# Mutating a minibinder against a Streptomyces N-acetyltransferase

The site on this Streptomyces N-acetyltransferase poses a mixed chemical problem. An exposed strand edge offers backbone hydrogen bonds, but its side chains range from greasy to positively and negatively charged, and a neighbouring helix sets aromatic rings beside acids. A binder, here of 93 residues, must cover nonpolar surface without stranding those charges.

Target sequence: MATDTGASRRLDQRFRVAEDGWGIAAAYTHARPASHHPDLRVPPGTACRYLLMLGIAARYRKQGGKFADEVLLDALYDMLEREPNHESVAVFARVDRHNLPSQKMLRRIGFQQVIPGTPERRLGWWLLTVDR

Starting binder: VIVEVEKSRVRKMETDKGKKWLRFYELRISDDGDEEESFDNGPNISYLGFSDPMEAFMAIMENPEIQKEIREIIKEYRKKRKKKKKKGDDDEE

In silico complex, binder last:
């Protein structure tokens, strides 16, 4: 068995930033995992991508979440564009159990929590399958 | 860290202050031209082996020196795109 740090390698990672007149307004990054997570199931024929990070500038935070939702929708669109040979993409995200705003955003868009966060493992897993 | 703009798109997005036009740019981030960087349909994040993806993301969103560099690169991309648009618009005369 290979002895590494236990971190899985990421493939086809994409970074996007959004700019308005004041500077960087948002950014996100996503990638394919190099190996399966043992506790996550992806149906045959479905691509798998991780939404690794998504953020918005402070000037857009705490304002009802409209901009964050639009940025997340753009990220989902971008993930579909990166998997043209699949009918759908299973999008996974990890969110700290205490990060309620991010959890609310994910739930508004349609993500479901598939592995809850715990005091021992604070990051829960969220899933949305996006169909073309 | 080398940042190159590969693509852009313009989107009209809802914000809490109304609709705004935003430009989304795809960035390529590389470590000083390390040729070990590979692209499988896009930038290879593994060249950020100096930092994990969270460190790269935090720099993009919070480090003013990195943001300044990114904005300068975006300016150059927009200049090139403006020149290309002007060439296409020369047929209007």
């Amino acid at each position: 068995m290979a002895t590494d740090t236990g971190a899985s390698r990421r493939l086809d990672q994409r970074f996007r930033v959004a700019e308005d007149g004041w500077g960087i307004a948002a950014a996100y990054t996503h990638a394919r995992p190099a190996s399966h997570h043992p506790d996550l199931r992806v149906p045959p024929g479905t691509a798998c991508r991780y939404l690794l990070m998504l953020g918005i500038a402070a000037r857009y935070r705490k304002q009802g979440g409209k901009f964050a939702d639009e940025v997340l929708l753009d990220a989902l669109y971008d993930m579909l564009e990166r998997e043209p040979n699949h009918e759908s993409v299973a999008v996974f995200a990890r969110v700290d159990r205490h990060n309620l705003p991010s959890q609310k955003m994910l739930r508004r868009i349609g993500f479901q929590q598939v592995i809850p966060g715990t005091p021992e493992r604070r990051l829960g897993w969220w899933l949305l399958t996006v169909d073309r | 860290v080398i940042v190159e703009v590969e693509k852009s798109r313009v989107r009209k997005m809802e914000t809490d202050k109304g609709k705004k036009w935003l430009r989304f740019y795809e960035l390529r981030i590389s470590d000083d031209g390390d040729e070990e960087e590979s692209f499988d349909n896009g930038p290879n994040i593994s060249y950020l082996g100096f930092s994990d993806p969270m460190e790269a993301f935090m720099a993009i969103m919070e480090n003013p020196e990195i943001q300044k560099e990114i904005r300068e690169i975006i300016k150059e991309y927009r200049k090139k795109r403006k020149k290309k648009k002007k060439k296409g618009d020369d047929d209007e005369e």

All structures, gains, losses and ties reported here are computational estimates rather than measurements. Each variant is built on, and compared with, the best design so far, called the incumbent.

## R9E

Binder Arg9, on the first strand, forms salt bridges with target Asp74 and Asp78, hydrogen-bonds to Tyr28, and rests against Tyr77 and the like-charged Arg16. In sum, R9E is predicted to be neutral, and the incumbent stays. In a shifted pose, the glutamate pairs with target Arg16, so one favourable charge pairing may simply replace others.

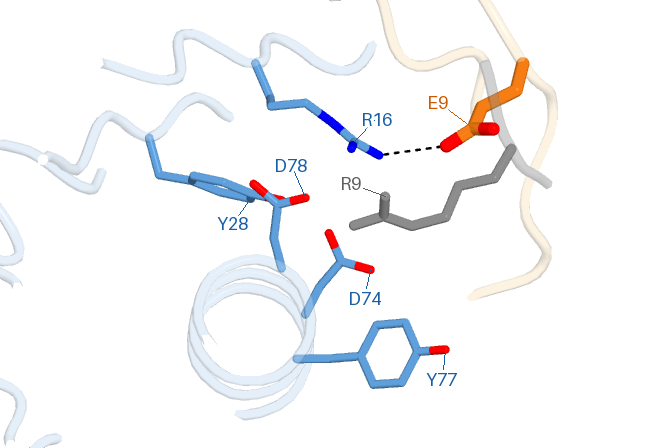
R9E near target Arg16, Asp74 and Asp78, with the old side chain gray, the new one orange and target residues blue. Here and below, any dashes link polar atoms that lie close in one sampled model; the text goes by what most predictions agree on, which may be fewer bonds.

## K20I

Binder Lys20, on the second strand, only grazes target Tyr60. The predicted affinity with K20I exceeds the incumbent's, and the mutation is carried forward. Isoleucine packs against the Tyr60 ring, which may help, although the pose also shifts and contacts change elsewhere.

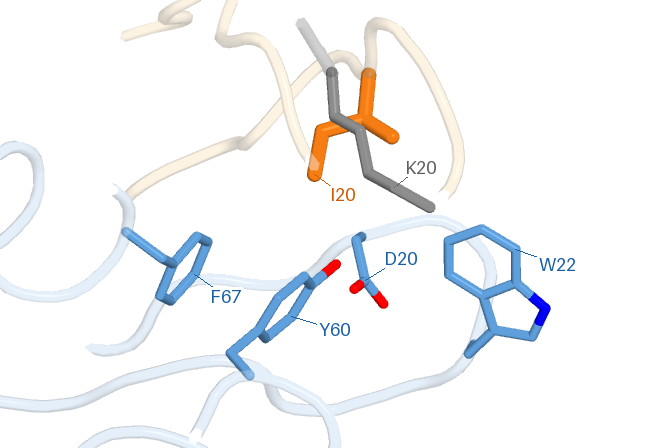
K20I with target Trp22, Tyr60 and Phe67.

## F57A

Binder Phe57, in the first helix, lies against target Ala27, Met53, Leu54 and Gly55. F57A renders the binder stickier in the model and is kept. Of these partners, alanine retains only Met53, but the binder resettles and its Met13 gains packing on target Val71 and Asp74. The ring may have obstructed a better overall fit.

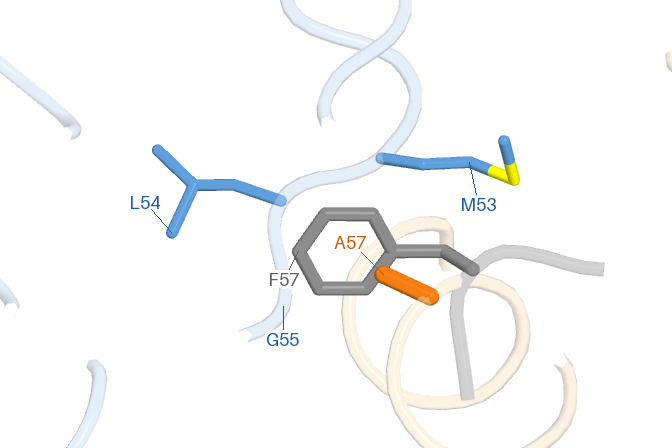
F57A with target Met53, Leu54 and Gly55, the old binder overlaid on the new pose.

## D16E and F50M

Binder Asp16, in a loop, touches target Gln63 and Gly64 and hydrogen-bonds to the backbone of Gly64, Gly65 and Lys66; loop residue Phe50 has no lasting contact. One would expect this variant to bind more weakly than the incumbent, and it is dropped. Glu16 keeps only the Gln63 contact, while Met50 finds no partner. The longer acid probably misplaces its carboxylate, though the mutations are not separated.

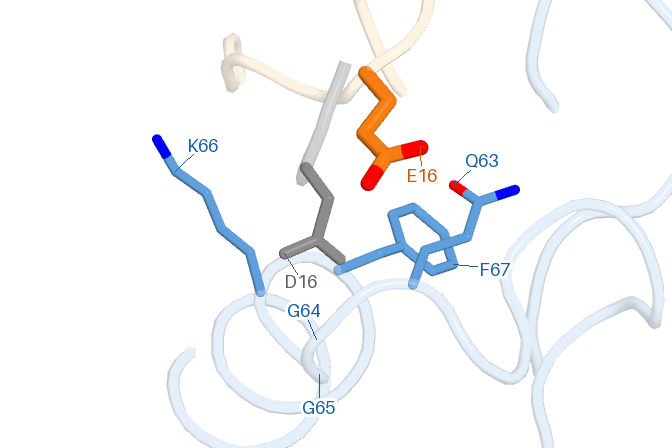
D16E beside the target segment from Gln63 to Phe67.

## R28E

Binder Arg28, on the second strand, sits near the like charge of target Arg14. The computed verdict on R28E is a neutral change, and it is not adopted. Glutamate forms no stable contact, suggesting that the repulsion it removes costs little.

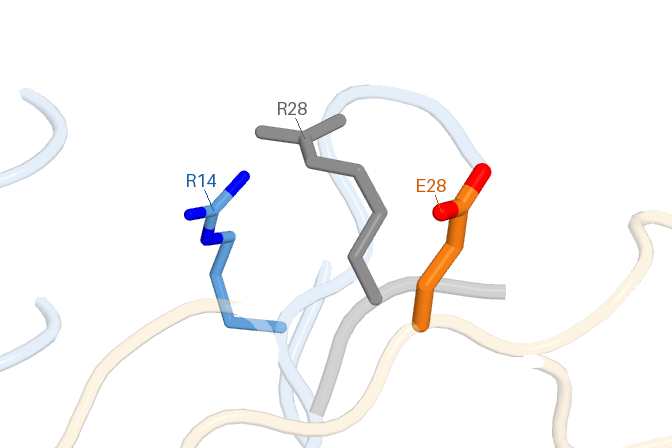
R28E with target Arg14.

## T15E and M58D

Binder loop residue Thr15 packs against target Tyr60 and Phe67, while Met58 in the first helix brushes target Arg61. The pair's predicted affinity trails the incumbent's by a wide margin, and it is discarded. No reliable pose emerges. A carboxylate against aromatic rings is a plausible liability, but Asp58 could also be responsible.

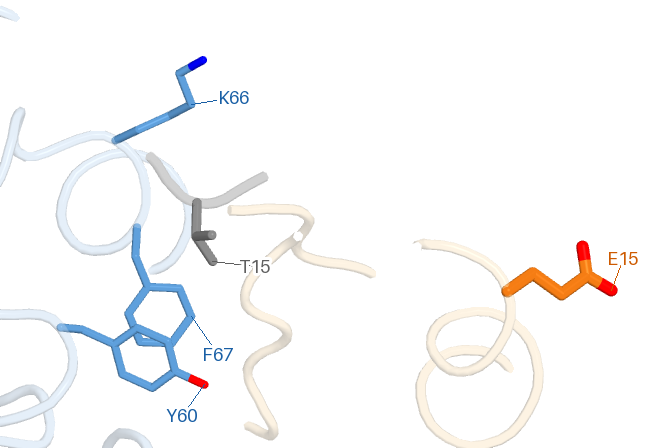
T15E with target Tyr60, Lys66 and Phe67, overlaid on the earlier pose.

## D52A and I74F

Binder loop residue Asp52 lies near another acid, target Asp96, and Ile74 in the second helix touches target Glu19. Together the mutations make the modelled binder far stickier, and both enter the incumbent. Ala52 has no steady partner, whereas Phe74 reaches target Val17 as well as Glu19. The pose shifts, and binder Ile60 also meets Val17. Relieved repulsion and fuller nonpolar coverage may both contribute.

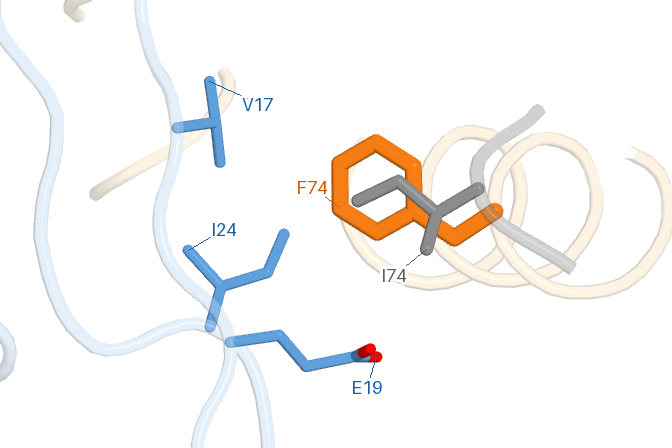
I74F with target Val17, Glu19 and Ile24.

## W21T

Binder Trp21, on the second strand, makes only glancing contact with target Glu19 and Asp20. The W21T variant is expected to bind more weakly and is set aside. Threonine grazes the same residues, and the small changes elsewhere do not clearly explain the loss.

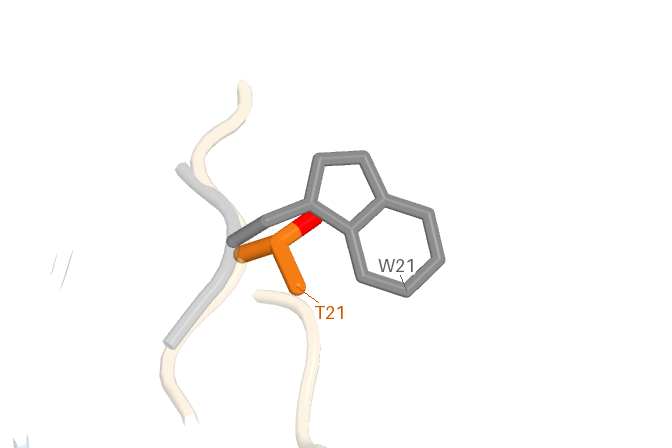
W21T, with no target residue close enough to draw.

## D34E and F39E

Both positions lie in binder loops: Asp34 has no persistent contact, and Phe39 rests on target Gln13 and Leu52. The predicted net effect is neutral, leaving the incumbent in place. Neither glutamate engages the target in the shifted pose, so the ring's packing appears dispensable.

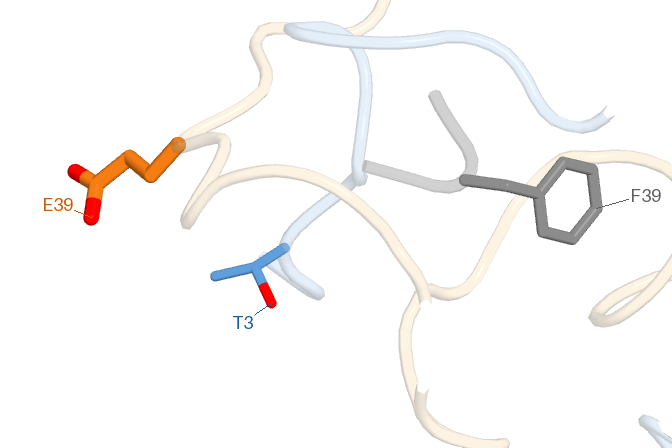
F39E with target Thr3, the old binder overlaid on the new pose.

## M61A

Binder Met61, just beyond the first helix, spreads across target Ile24, Ala26, Ala27, Gly55, Ile56 and Ala57. Computed affinity with M61A falls below the incumbent's, and methionine stays. Alanine loses these contacts and the pose moves. This patch of small and nonpolar residues probably needs a long side chain to fill it.

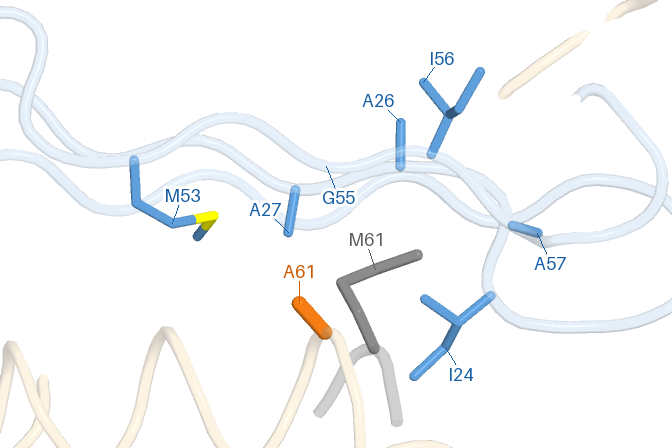
M61A with target Ile24, Ala26, Ala27, Gly55 and Ile56.

## Y25R and E93Q

Binder Tyr25, on the second strand, pairs backbone to backbone with target Val17 and hydrogen-bonds to Glu19; the terminal Glu93 has no steady contact. These mutations leave the binder far less sticky in the prediction and are rejected. The complex cannot be placed with confidence. Y25R is the likelier cause, given its place in the strand pairing, but it is not tested alone.

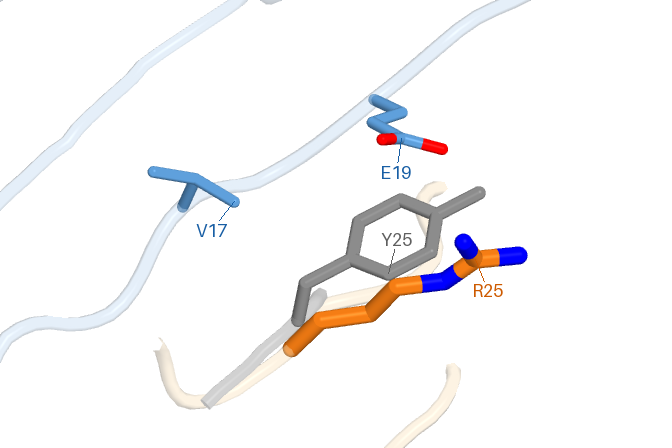
Y25R with target Val17 and Glu19.

## L27A and R78K

Binder Leu27, on the second strand, bonds to the backbone of target Phe15 and packs against Val17, while Arg78 in the second helix forms a salt bridge with target Glu19. One would expect much weaker binding from this variant, which is not retained. It yields no dependable pose. Losing leucine's nonpolar support could loosen the paired strands, though the lysine may share the blame.

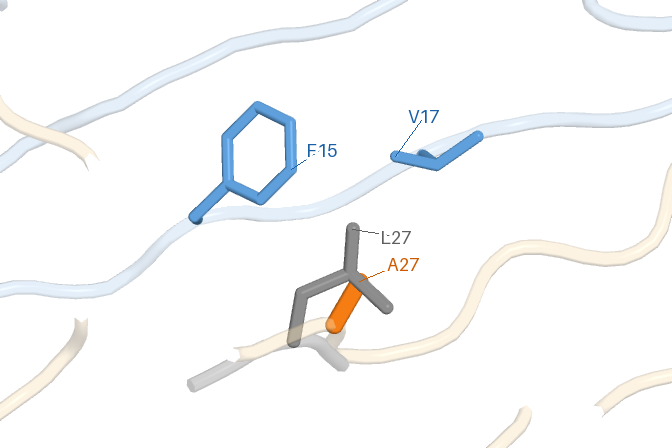
L27A with target Phe15 and Val17.

## E26D

Binder Glu26, on the second strand, forms salt bridges with target Arg14 and Arg16 and also packs against the latter. E26D amounts to a neutral change in the calculation, so glutamate remains. Aspartate preserves the bridges, presumably because the flexible arginines can accommodate a shorter acid.

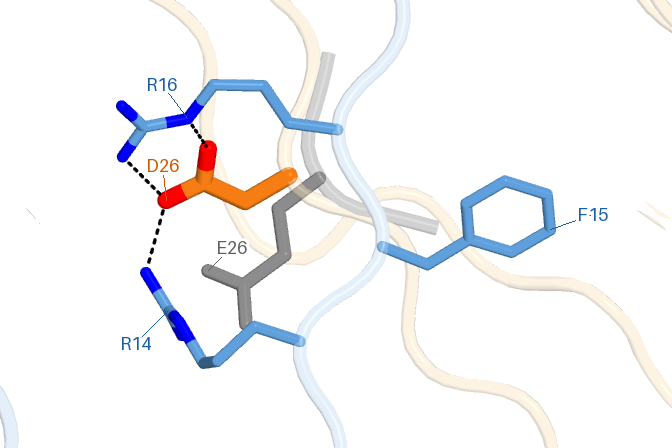
E26D with target Arg14, Phe15 and Arg16.

## M13E and R78K

Binder Met13, on the first strand, nestles against target Phe67, Glu70, Val71 and Asp74, and binder Arg78 pairs with target Glu19. Predicted affinity falls far short of the incumbent's, and neither mutation is kept. Lys78 maintains the salt bridge, but Glu13 touches only the like-charged Glu70. The pose shifts and binder Asp16 loses part of its hold. Repulsion and lost packing implicate M13E, although R78K, common to this variant and the previous one containing it, cannot be cleared.

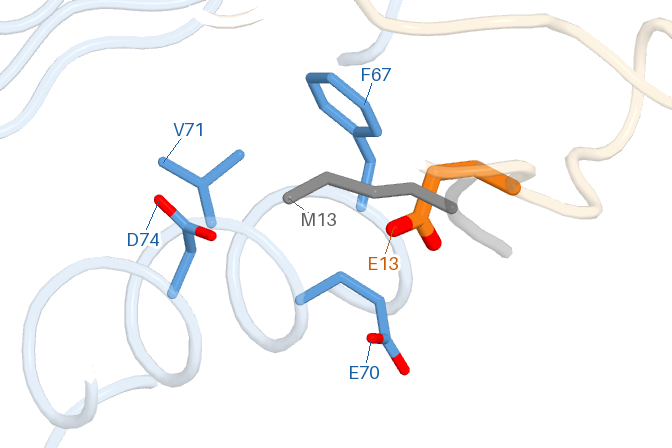
M13E with target Phe67, Glu70, Val71 and Asp74.

## R23E and F39L

Binder Arg23, on the second strand, shares a backbone hydrogen bond with target Glu19, and binder Phe39 contacts target Gln13 and Leu52. The modelled binder becomes far less sticky, and the incumbent stands. No credible pose is found. Because glutamate was tolerated at position 39, suspicion falls on R23E, which would put an acid near target Glu19 and Asp20.

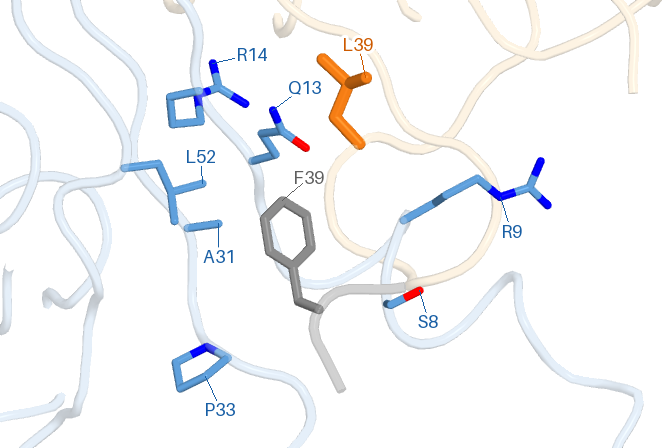
F39L with target Gln13, Arg14 and Leu52, overlaid on the earlier pose.

## E35Q

Binder Glu35 occupies a loop with no lasting target contact. The E35Q variant should, by prediction, bind about as tightly as the incumbent, which is retained. Glutamine is equally unengaged, so this charge seems unimportant.

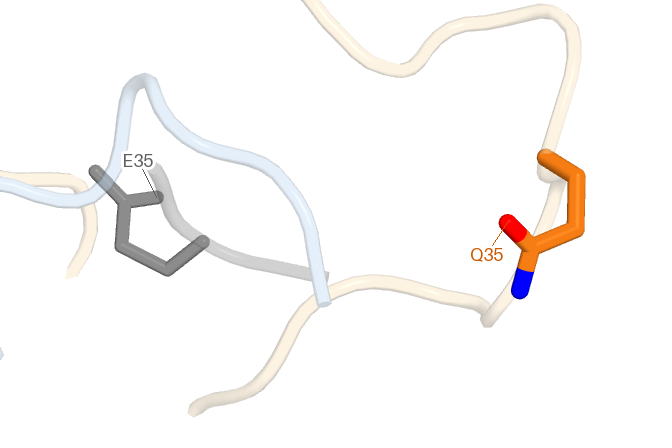
E35Q, the old binder overlaid on the new pose, with no target residue close enough to draw.

## I20R and E35A

Binder Ile20 now packs against target Tyr60 and Phe67, while binder Glu35 remains unengaged. The computed result is neutral, and neither mutation is adopted. Ala35 contacts nothing steadily, but in a shifted pose Arg20 lies against target Trp22. One aromatic partner may compensate for the others, suggesting that position 20 benefits from packing without strictly requiring a hydrophobic residue.

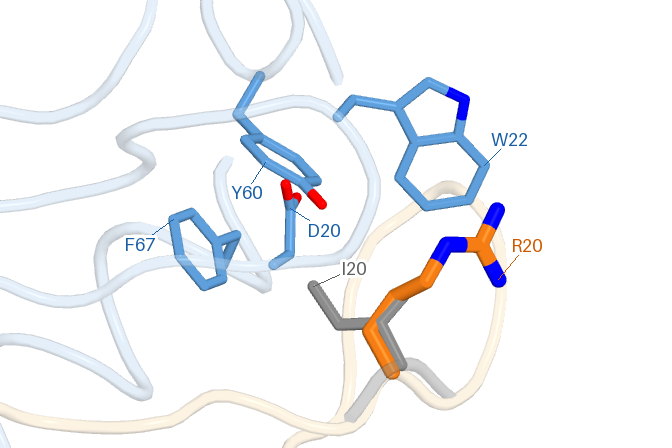
I20R with target Trp22, Tyr60 and Phe67.

## D34W

Binder loop residue Asp34 has no regular partner on the target. Predicted affinity with D34W roughly equals the incumbent's, so aspartate stays. Tryptophan also finds no partner, and its added bulk apparently goes unused.

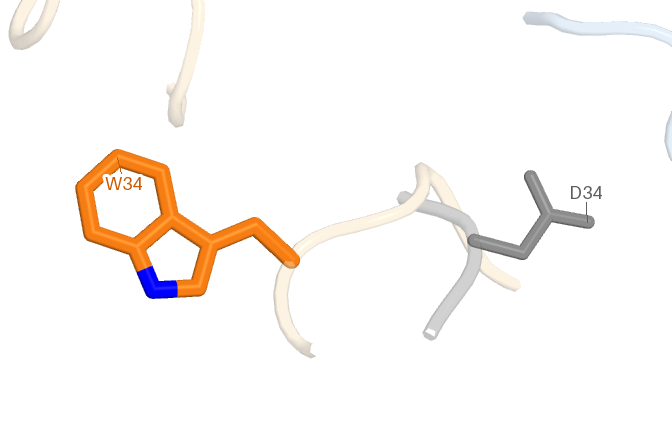
D34W, the old binder overlaid on the new pose, with no target residue close enough to draw.

## A56L

Binder Ala56, in the first helix, lightly touches target Phe15. A56L makes the binder stickier in the model and joins the incumbent. Leucine has no steady target contact, and binder Arg9 loses its hydrogen bond to target Tyr28, so the contacts do not explain the gain.

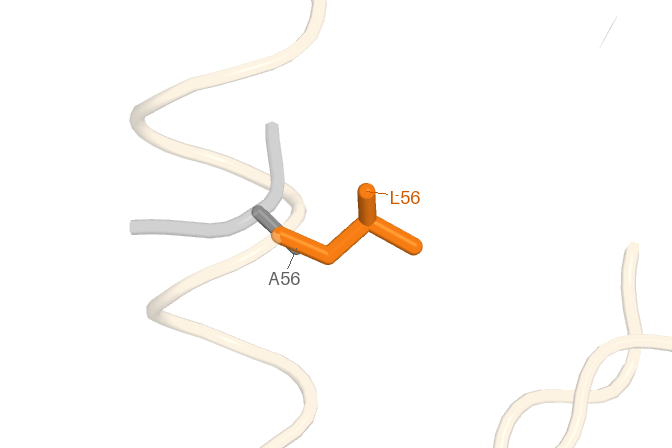
A56L, with no target residue close enough to draw.

## The design with K20I, D52A, A56L, F57A and I74F

The best design carries these five mutations. It is predicted to bind far better than the starting binder, with a confidently modelled interface.

Final binder: VIVEVEKSRVRKMETDKGKIWLRFYELRISDDGDEEESFDNGPNISYLGFSAPMELAMAIMENPEIQKEIREIFKEYRKKRKKKKKKGDDDEE

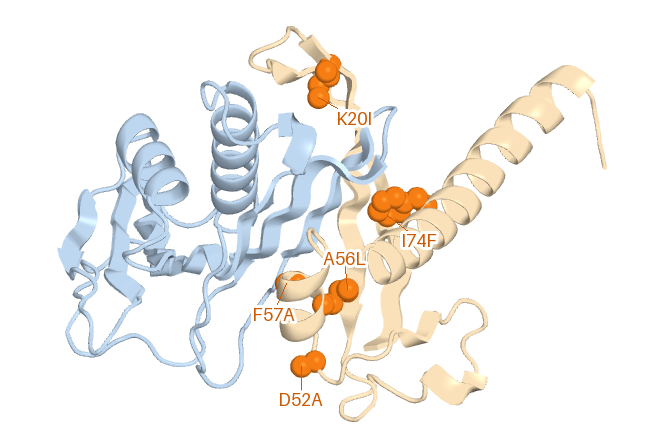
The final complex, with the target pale blue, the binder pale orange and mutated side chains as orange spheres.

## What the target asks of a binder

The predictions favor a binder strand paired through Arg23, Tyr25 and Leu27 with the backbone of target Glu19, Val17 and Phe15. Nonpolar side chains flank it: binder Leu27, Ile60 and Phe74 cover target Val17, Met61 fills the patch around target Ala26 and Ile56, and Met13, Thr15 and Ile20 meet target Phe67. Binder position 57 fares better small, while Trp21 and Leu56 are favored for unclear reasons.

Among polar contacts, the models support a short acid at binder position 16 for the target's Gly64 loop, either acid at 26 for target Arg14 and Arg16, and retention of binder Arg71 and Arg78 opposite target Glu19. Binder positions 9, 28, 34 and 35 appear tolerant. The predictions argue against shrinking binder Met61 or Trp21 and, less certainly because the mutations come in pairs, against shrinking Leu27, replacing Tyr25 with arginine, or placing acids at binder positions 13, 15, 23 and 52.